Engineer: The target is a cold-shock protein from Blautia, possibly just one domain of it: MKHLKMEKSDYKRGRINKVYGTVKYYNQQKCYGFIGTSDGKEYFFHISGLNKNYGGKPNADDNVEFKVSEPNDKGSVCAYNVKPILTLNMVRKALGKEHLHLKSKKDEYGNRVWLVLDDNNTIQTSDKGMSLEEVWDYVNDYQELLDDSMKYPCGC

The starting minibinder is: SYEGMSPEAKINAKIKDGLSIYMKIFKEELASGELDKMSKEEKKETLEDMIKAANLLKEAANSIDSSEKEEKLKDAEEIIKIVNKELKKLQ

The predicted pose of the binder on its target:
């Protein structure tokens, strides 16, 4: 295996430190949170580090893209320019167009999962619950079917 | 680094350090020359977003409870002044 050599200046300017993660925690009173990445690292952020397009306050389970700062004199880093990829607010908006809403619960392993309910509070999906990403796929699949428009079916 | 602190003290220290990091990044972005490459409309929109972010930095600096508060407030106010000066040039 070969690795391309990266310039030191790219690390200092953060040009190659774009990272994807999930908001693990957000404290509304002190306006801070942590983003977790797939390698198990966590990155601190404050609400002033959100990108302008974030569309409201962060929520746990929000999927985000962000940059990692250069270390300070103590070796500390933060996440900054935190951009929404898939957020609870986005999912709630899409569900609302279909007269649907969310309710959270914990699964048998203690993880947060989401139920999709209608205006009568009838569960529309598995009562075991879904991840936020699975809810997003659910609502988009319905919208695509209702629109009668699968513009690019596979031609194979 | 933060070892030996209570959980609450650790969070407060991370907030203070994070604000300093953000102010440095903001000043570097303002000095980068990227604003000069934008159209007038793009520059105005960018500066308007920057003033919102700079006000959040000031609010955060006002909320810290330490000897560094006045220094952080001075830094935040300097950033706000620069952004407002650039906005006025576009009016």
């Amino acid at each position: 295996m070969k690795h391309l050599k990266m310039e030191k200046s790219d690390y200092k300017r953060g040009r190659i430190n774009k990272v994807y993660g999930t908001v693990k925690y957000y404290n509304q009173q002190k306006c801070y949170g942590f983003i977790g990445t797939s390698d198990g690292k966590e990155y601190f952020f404050h609400i002033s580090g959100l990108n302008k397009n974030y569309g409201g306050k962060p929520n746990a389970d929000d999927n985000v893209e962000f940059k990692v700062s250069e270390p300070n004199d103590k070796g500390s880093v933060c996440a900054y320019n935190v951009k929404p990829i898939l957020t609870l607010n986005m999912v709630r908006k899409a569900l609302g167009k279909e007269h649907l809403h969310l309710k959270s619960k914990k699964d048998e392993y203690g993880n947060r999962v989401w139920l999709v309910l209608d205006d009568n509070n009838t569960i529309q999906t598995s009562d075991k619950g879904m991840s936020l990403e699975e809810v997003w796929d659910y609502v988009n699949d319905y919208q695509e079917l209702l629109d009668d428009s699968m513009k690019y079916p596979c031609g194979c | 680094s933060y070892e030996g602190m209570s959980p609450e003290a650790k969070i407060n220290a991370k907030i203070k350090d994070g604000l300093s990091i953000y102010m440095k990044i903001f000043k570097e972005e303002l000095a980068s020359g990227e604003l000069d490459k934008m159209s007038k409309e793009e520059k105005k929109e960018t500066l308007e977003d920057m003033i919102k972010a700079a006000n959040l930095l000031k609010e955060a600096a006002n909320s810290i409870d330490s000897s560094e508060k006045e220094e952080k407030l001075k830094d935040a106010e300097e950033i706000i002044k620069i952004v407002n000066k650039e906005l006025k040039k576009l009016q």

Analyst: All structures and outcomes here are computed predictions, and none has been measured in an experiment.

Engineer: What does L57→F do in the binder's second helix?

Analyst: It is predicted to bind far worse than the starting design, which remains the template. L57 rests against target S48, whereas the mutant has no reliable docked position. A rigid aromatic ring may be too bulky for the space leucine fills.

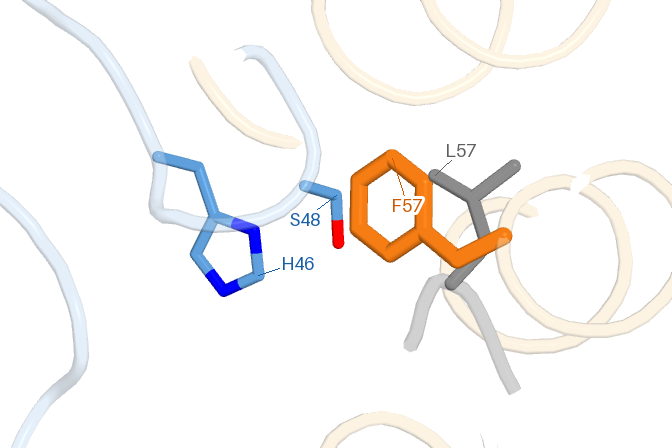
L57→F near target H46 and S48, with the old side chain gray, the new one orange and target residues blue. In every panel, a dashed line is a polar contact in that particular model; the text follows the consensus of the predictions, so the two can differ.

Engineer: How about E8→M with L19→R, both in the first helix?

Analyst: The pair scores far below the template and is dropped. E8 only grazes target K30, while L19 lies against target H46, and no dependable complex emerges once they change. Putting a charge into a nonpolar contact could be costly, but the two effects can't be separated.

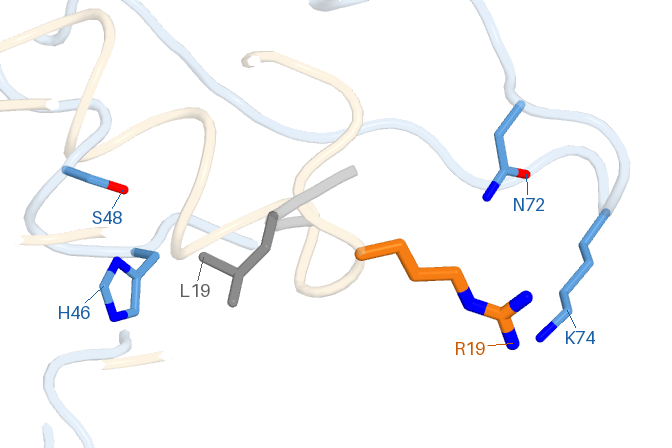
L19→R with target H46, S48, N72 and K74.

Engineer: And M38→L in the loop between those helices, with E45→D in the second?

Analyst: This mutant ranks better and becomes the template. M38 has no lasting target contact, and L38 just brushes target R13. The shorter D45 keeps the salt bridge to target K52. Nearby, binder D49 gains contact with target N51, and both D49 and the binder's own K52 form hydrogen bonds to the backbone of target K52. A closer fit along that target loop may explain the gain, though neither mutation can be credited alone.

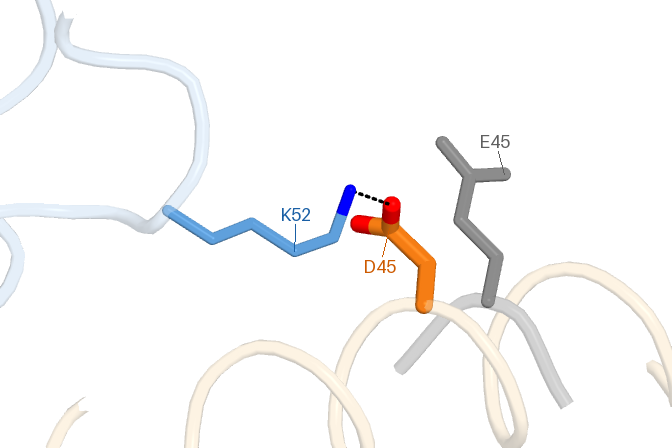
E45→D beside target K52.

Engineer: What happens with Y22→F in the first helix?

Analyst: It is predicted to bind better, so F22 is carried forward. The tyrosine hydrogen-bonds to the backbone of target H46 and A79 and packs against H46, S48, G49, C78 and Y80. Phenylalanine gives up those bonds and the S48 contact but reaches target F44 and F45.

The binder also shifts. Its L19 meets target F44, and its K16 approaches the like-charged target K74, while its Y2, E8 and N12 lose polar links to target S76 and K30. Without the hydroxyl, the ring may settle more easily into this partly aromatic patch, outweighing the lost bonds.

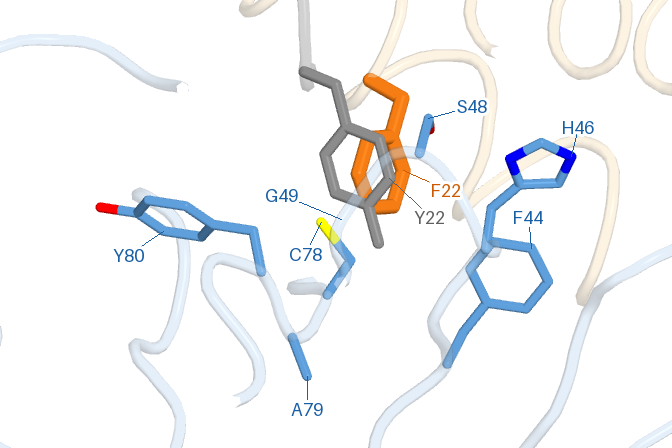
Y22→F among target F44, H46, S48, G49, C78, A79 and Y80.

Engineer: What about K37→E in the loop, together with E42→N in the second helix?

Analyst: The combination scores above the template and replaces it. K37 sits close to target K5, positive against positive, and E37 removes that pairing without making a stable contact of its own. N42 packs against target K52, which E42 hardly reaches. Binder E34 and D49 gain salt bridges to target R13 and K52, respectively, and F22 trades target F44, F45 and H46 for S48. Relief of charge repulsion is a plausible contributor, but neither mutation is isolated.

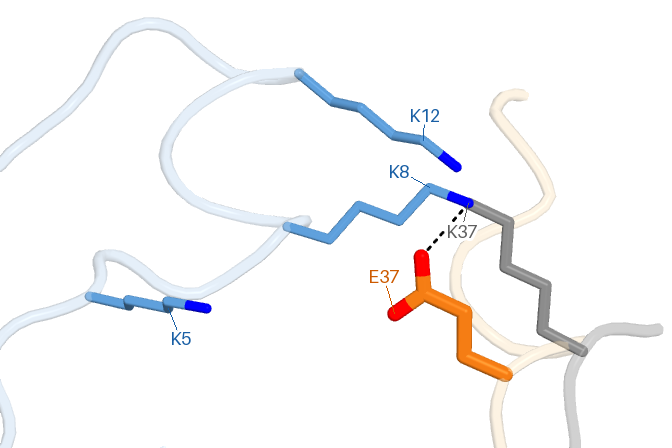
K37→E near target K5, K8 and K12.

Engineer: Suppose the loop's G33→L is paired with N42→D?

Analyst: That is computed to be highly unfavorable, and neither is kept. G33 makes no regular target contact and N42 lies against target K52; the mutant can't be placed with confidence. Aspartate would seem to suit a lysine neighbor, so the lost contact is no obvious explanation. The loop may need glycine's backbone freedom, though either mutation could be responsible.

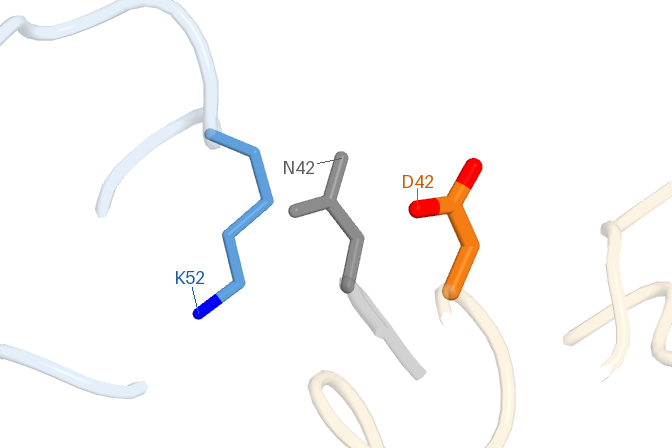
N42→D beside target K52.

Engineer: Does S32→N, at the end of the first helix, matter?

Analyst: It ranks about level with the template, so S32 stays. Serine only skims target K12, and asparagine has no persistent partner. Exchanging small polar residues at the rim seems to matter little.

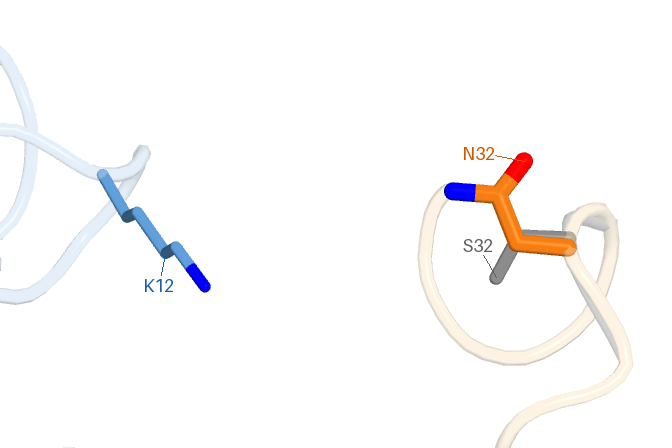
S32→N near target K12.

Engineer: And I15→P, within the first helix?

Analyst: Predicted binding is much worse, and I15 is retained. Isoleucine packs against the rings of target Y32 and F44, while the proline mutant has no trustworthy binding pose. Proline lacks the backbone NH that a helix uses for hydrogen bonding, so it probably distorts the helix as well as spoiling that nonpolar fit.

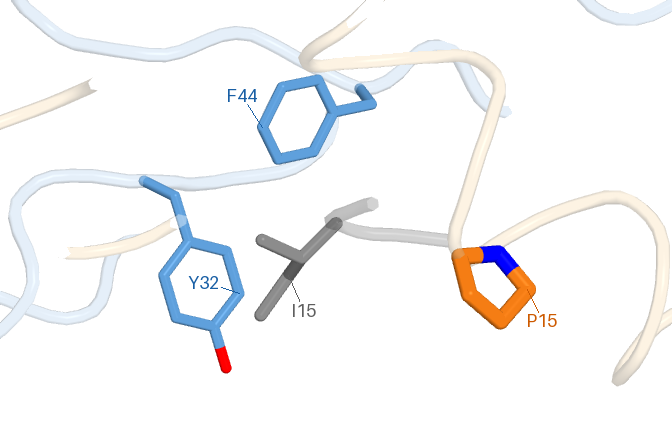
I15→P beside target Y32 and F44.

Engineer: What does K14→R do next door?

Analyst: The mutant scores about the same and isn't adopted. Both side chains lie against target F34, and arginine adds a salt bridge to target E42. That bridge brings no clear gain, perhaps because an exposed charge pair competes with water.

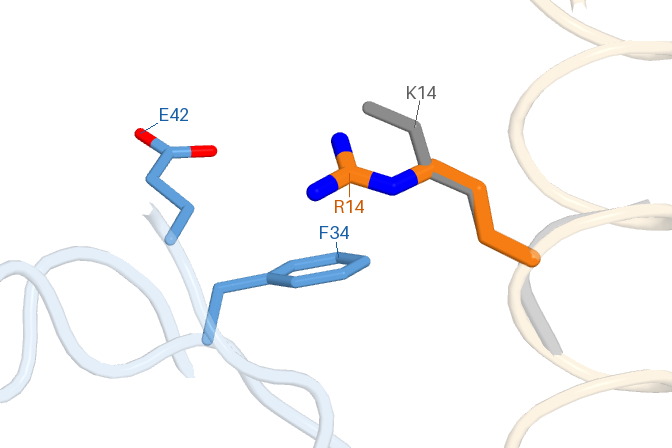
K14→R with target F34 and E42.

Engineer: What if K14→R comes with M50→I in the second helix?

Analyst: Together they are computed to be roughly neutral, leaving the template unchanged. R14 again contacts target F34 and E42, and I50 packs on target S48 just as methionine does. Since K14→R alone changes little, position 50 appears to accept either nonpolar side chain.

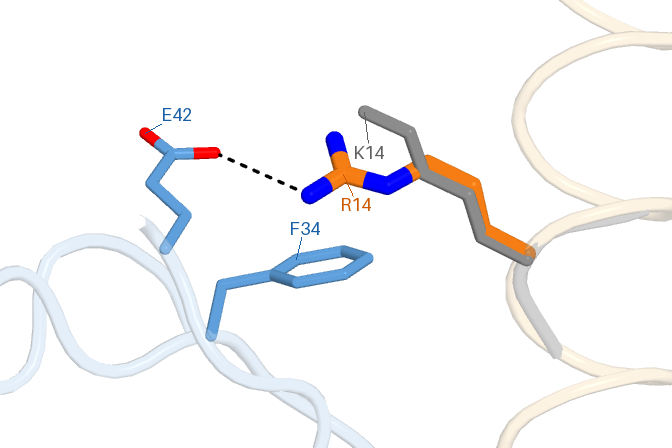
K14→R, in the double mutant, with target F34 and E42.

Engineer: How does I15→F fare in the first helix?

Analyst: It ranks far worse, so isoleucine stays. The packing of I15 against target Y32 and F44 gives way to an uncertain pose. Phenylalanine is hydrophobic and compatible with a helix, so together with the proline result, this suggests the site needs a particular size and shape.

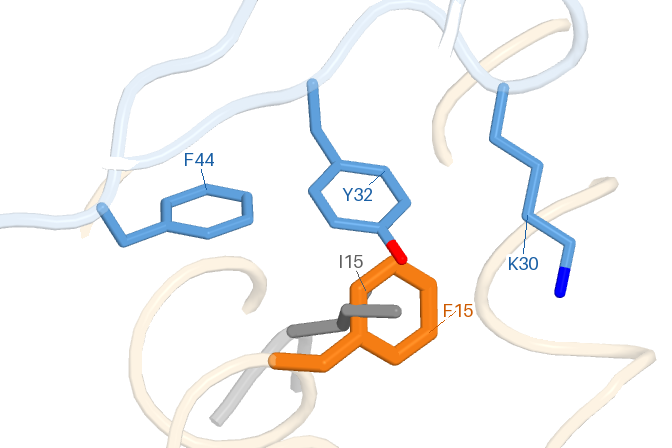
I15→F near target K30, Y32 and F44.

Engineer: What about I11→A in that helix, plus E34→Q in the loop?

Analyst: This mutant falls far below the template in the ranking and is set aside. I11 covers target Y32, while E34 touches target S9 and forms a salt bridge with R13. No convincing pose is found with both changed. Alanine offers less nonpolar surface and glutamine has no charge, so either loss, or both, could account for it.

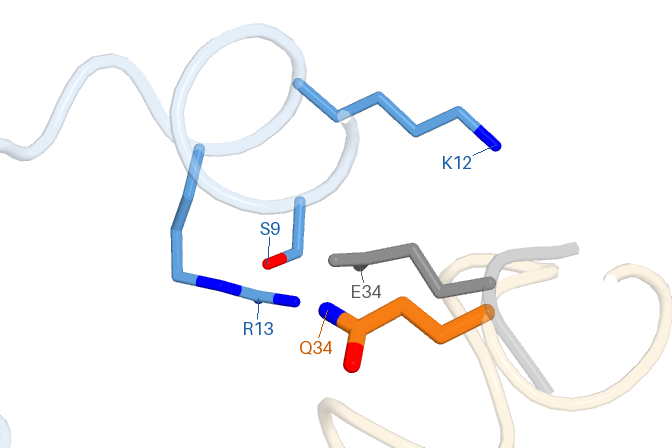
E34→Q near target S9, K12 and R13.

Engineer: And I21→V, also in the first helix?

Analyst: It is predicted to bind about as well, and the template keeps I21. Valine is one carbon smaller but reaches the same target residues: N72, S76, V77 and C78. Binder F22 gains contact with target C78, and binder K16 is no longer close to target K74, with no net benefit. Either branched side chain seems sufficient.

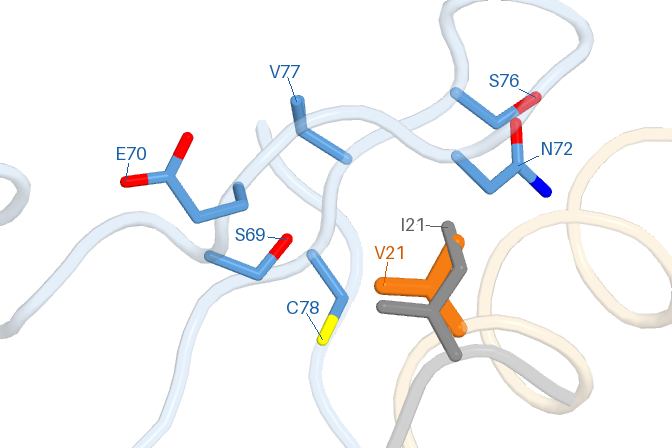
I21→V among target S69, E70, N72, S76, V77 and C78.

Engineer: What does E68→D do in the third helix?

Analyst: The ranking is essentially unchanged, and E68 remains. Glutamate forms a salt bridge with target K74, whereas the shorter aspartate holds no steady contact. That bridge apparently contributes little.

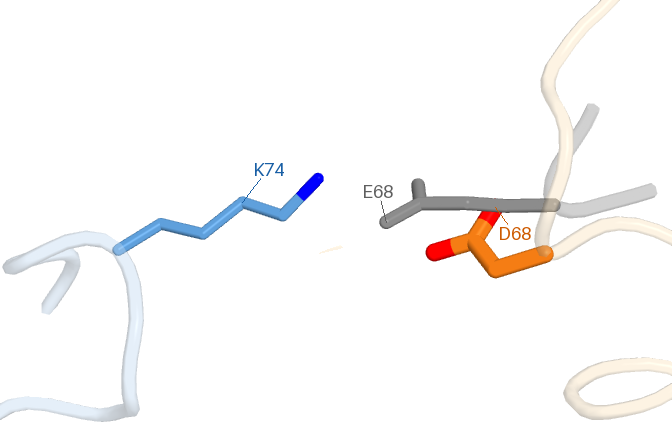
E68→D near target K74.

Engineer: How about L19→W in the first helix with N42→Q in the second?

Analyst: They score well below the template, a large drop, and are discarded. L19 fits against target F44 and H46, and N42 against target K52, but the mutant's placement is unreliable. Both replacements are larger, and tryptophan especially may crowd the interface. Each mutant that changes L19 also changes something else, however, so its role remains an inference.

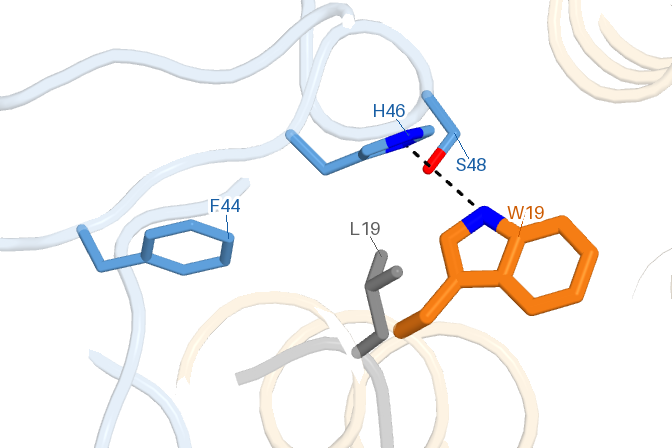
L19→W near target F44, H46 and S48.

Engineer: And D17→Y in the first helix with D45→E in the second?

Analyst: The pair is computed to be strongly unfavorable, so the template stands. D17 only brushes target K74 and S76, D45 by now only brushes target K52, and the mutant yields no credible pose. Such light contacts don't explain the drop. Glutamate at 45 is compatible with docking in the starting design, which casts suspicion on the bulky, uncharged tyrosine without proving it responsible.

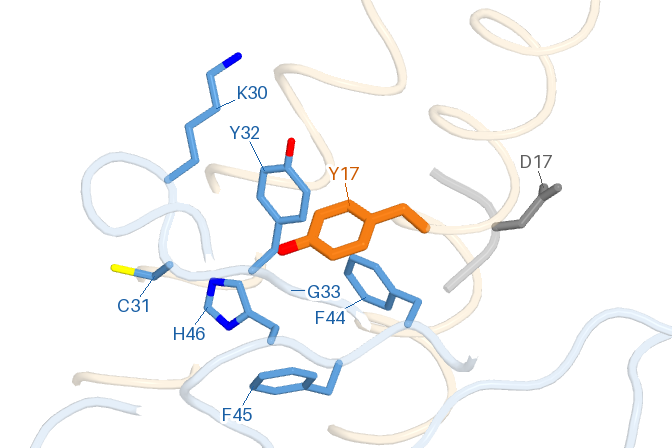
D17→Y with target K30, Y32, F44 and H46 among the residues drawn.

Engineer: Which design is best overall?

Analyst: The template carrying Y22→F, K37→E, M38→L, E42→N and E45→D. It ranks far better than the start, and its interface is predicted with confidence. Its sequence is: SYEGMSPEAKINAKIKDGLSIFMKIFKEELASGELDELSKENKKDTLEDMIKAANLLKEAANSIDSSEKEEKLKDAEEIIKIVNKELKKLQ

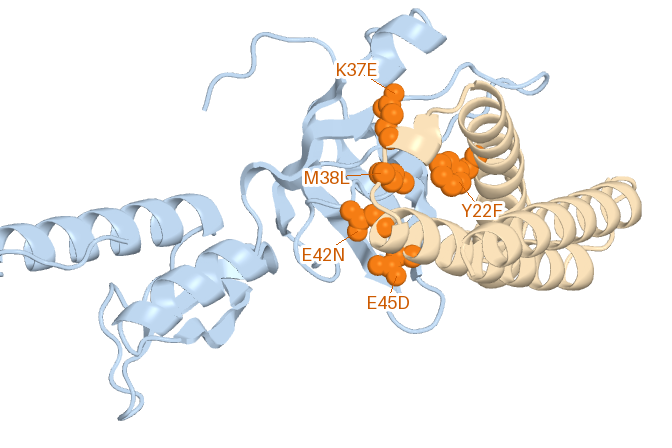
The final complex, with the target pale blue, the binder pale orange and side chains that differ from the start as orange spheres.

Engineer: So what does this target want from a binder?

Analyst: The predictions favor a first helix that lays well-fitted nonpolar side chains across the target's aromatic surface. Binder I11, I15 and L19 cover target Y32, F44 and H46, with lysine or arginine at 14 against target F34. Isoleucine or valine at 21 meets the target loop around V77, and I25 meets target Y80. At 22, beside target S48, G49 and Y80, phenylalanine is preferred to tyrosine. On the second helix, methionine or isoleucine at 50 suits target S48.

Around that core, the favored design answers the target's positive charges with acidic and polar groups. Binder E28, E29 and E34 pair with target R13, E59 pairs with target K30, and N42, T46 and D49 gather at target K52. Not every salt bridge counts, since adding one at 14 or losing one at 68 makes little difference.

The clearest things to avoid are proline or phenylalanine at 15 and phenylalanine at 57. Evidence from paired mutations also argues, less firmly, against a positive charge at 37, shrinking I11, neutralizing E34, replacing G33, or putting large side chains at 17 and 19.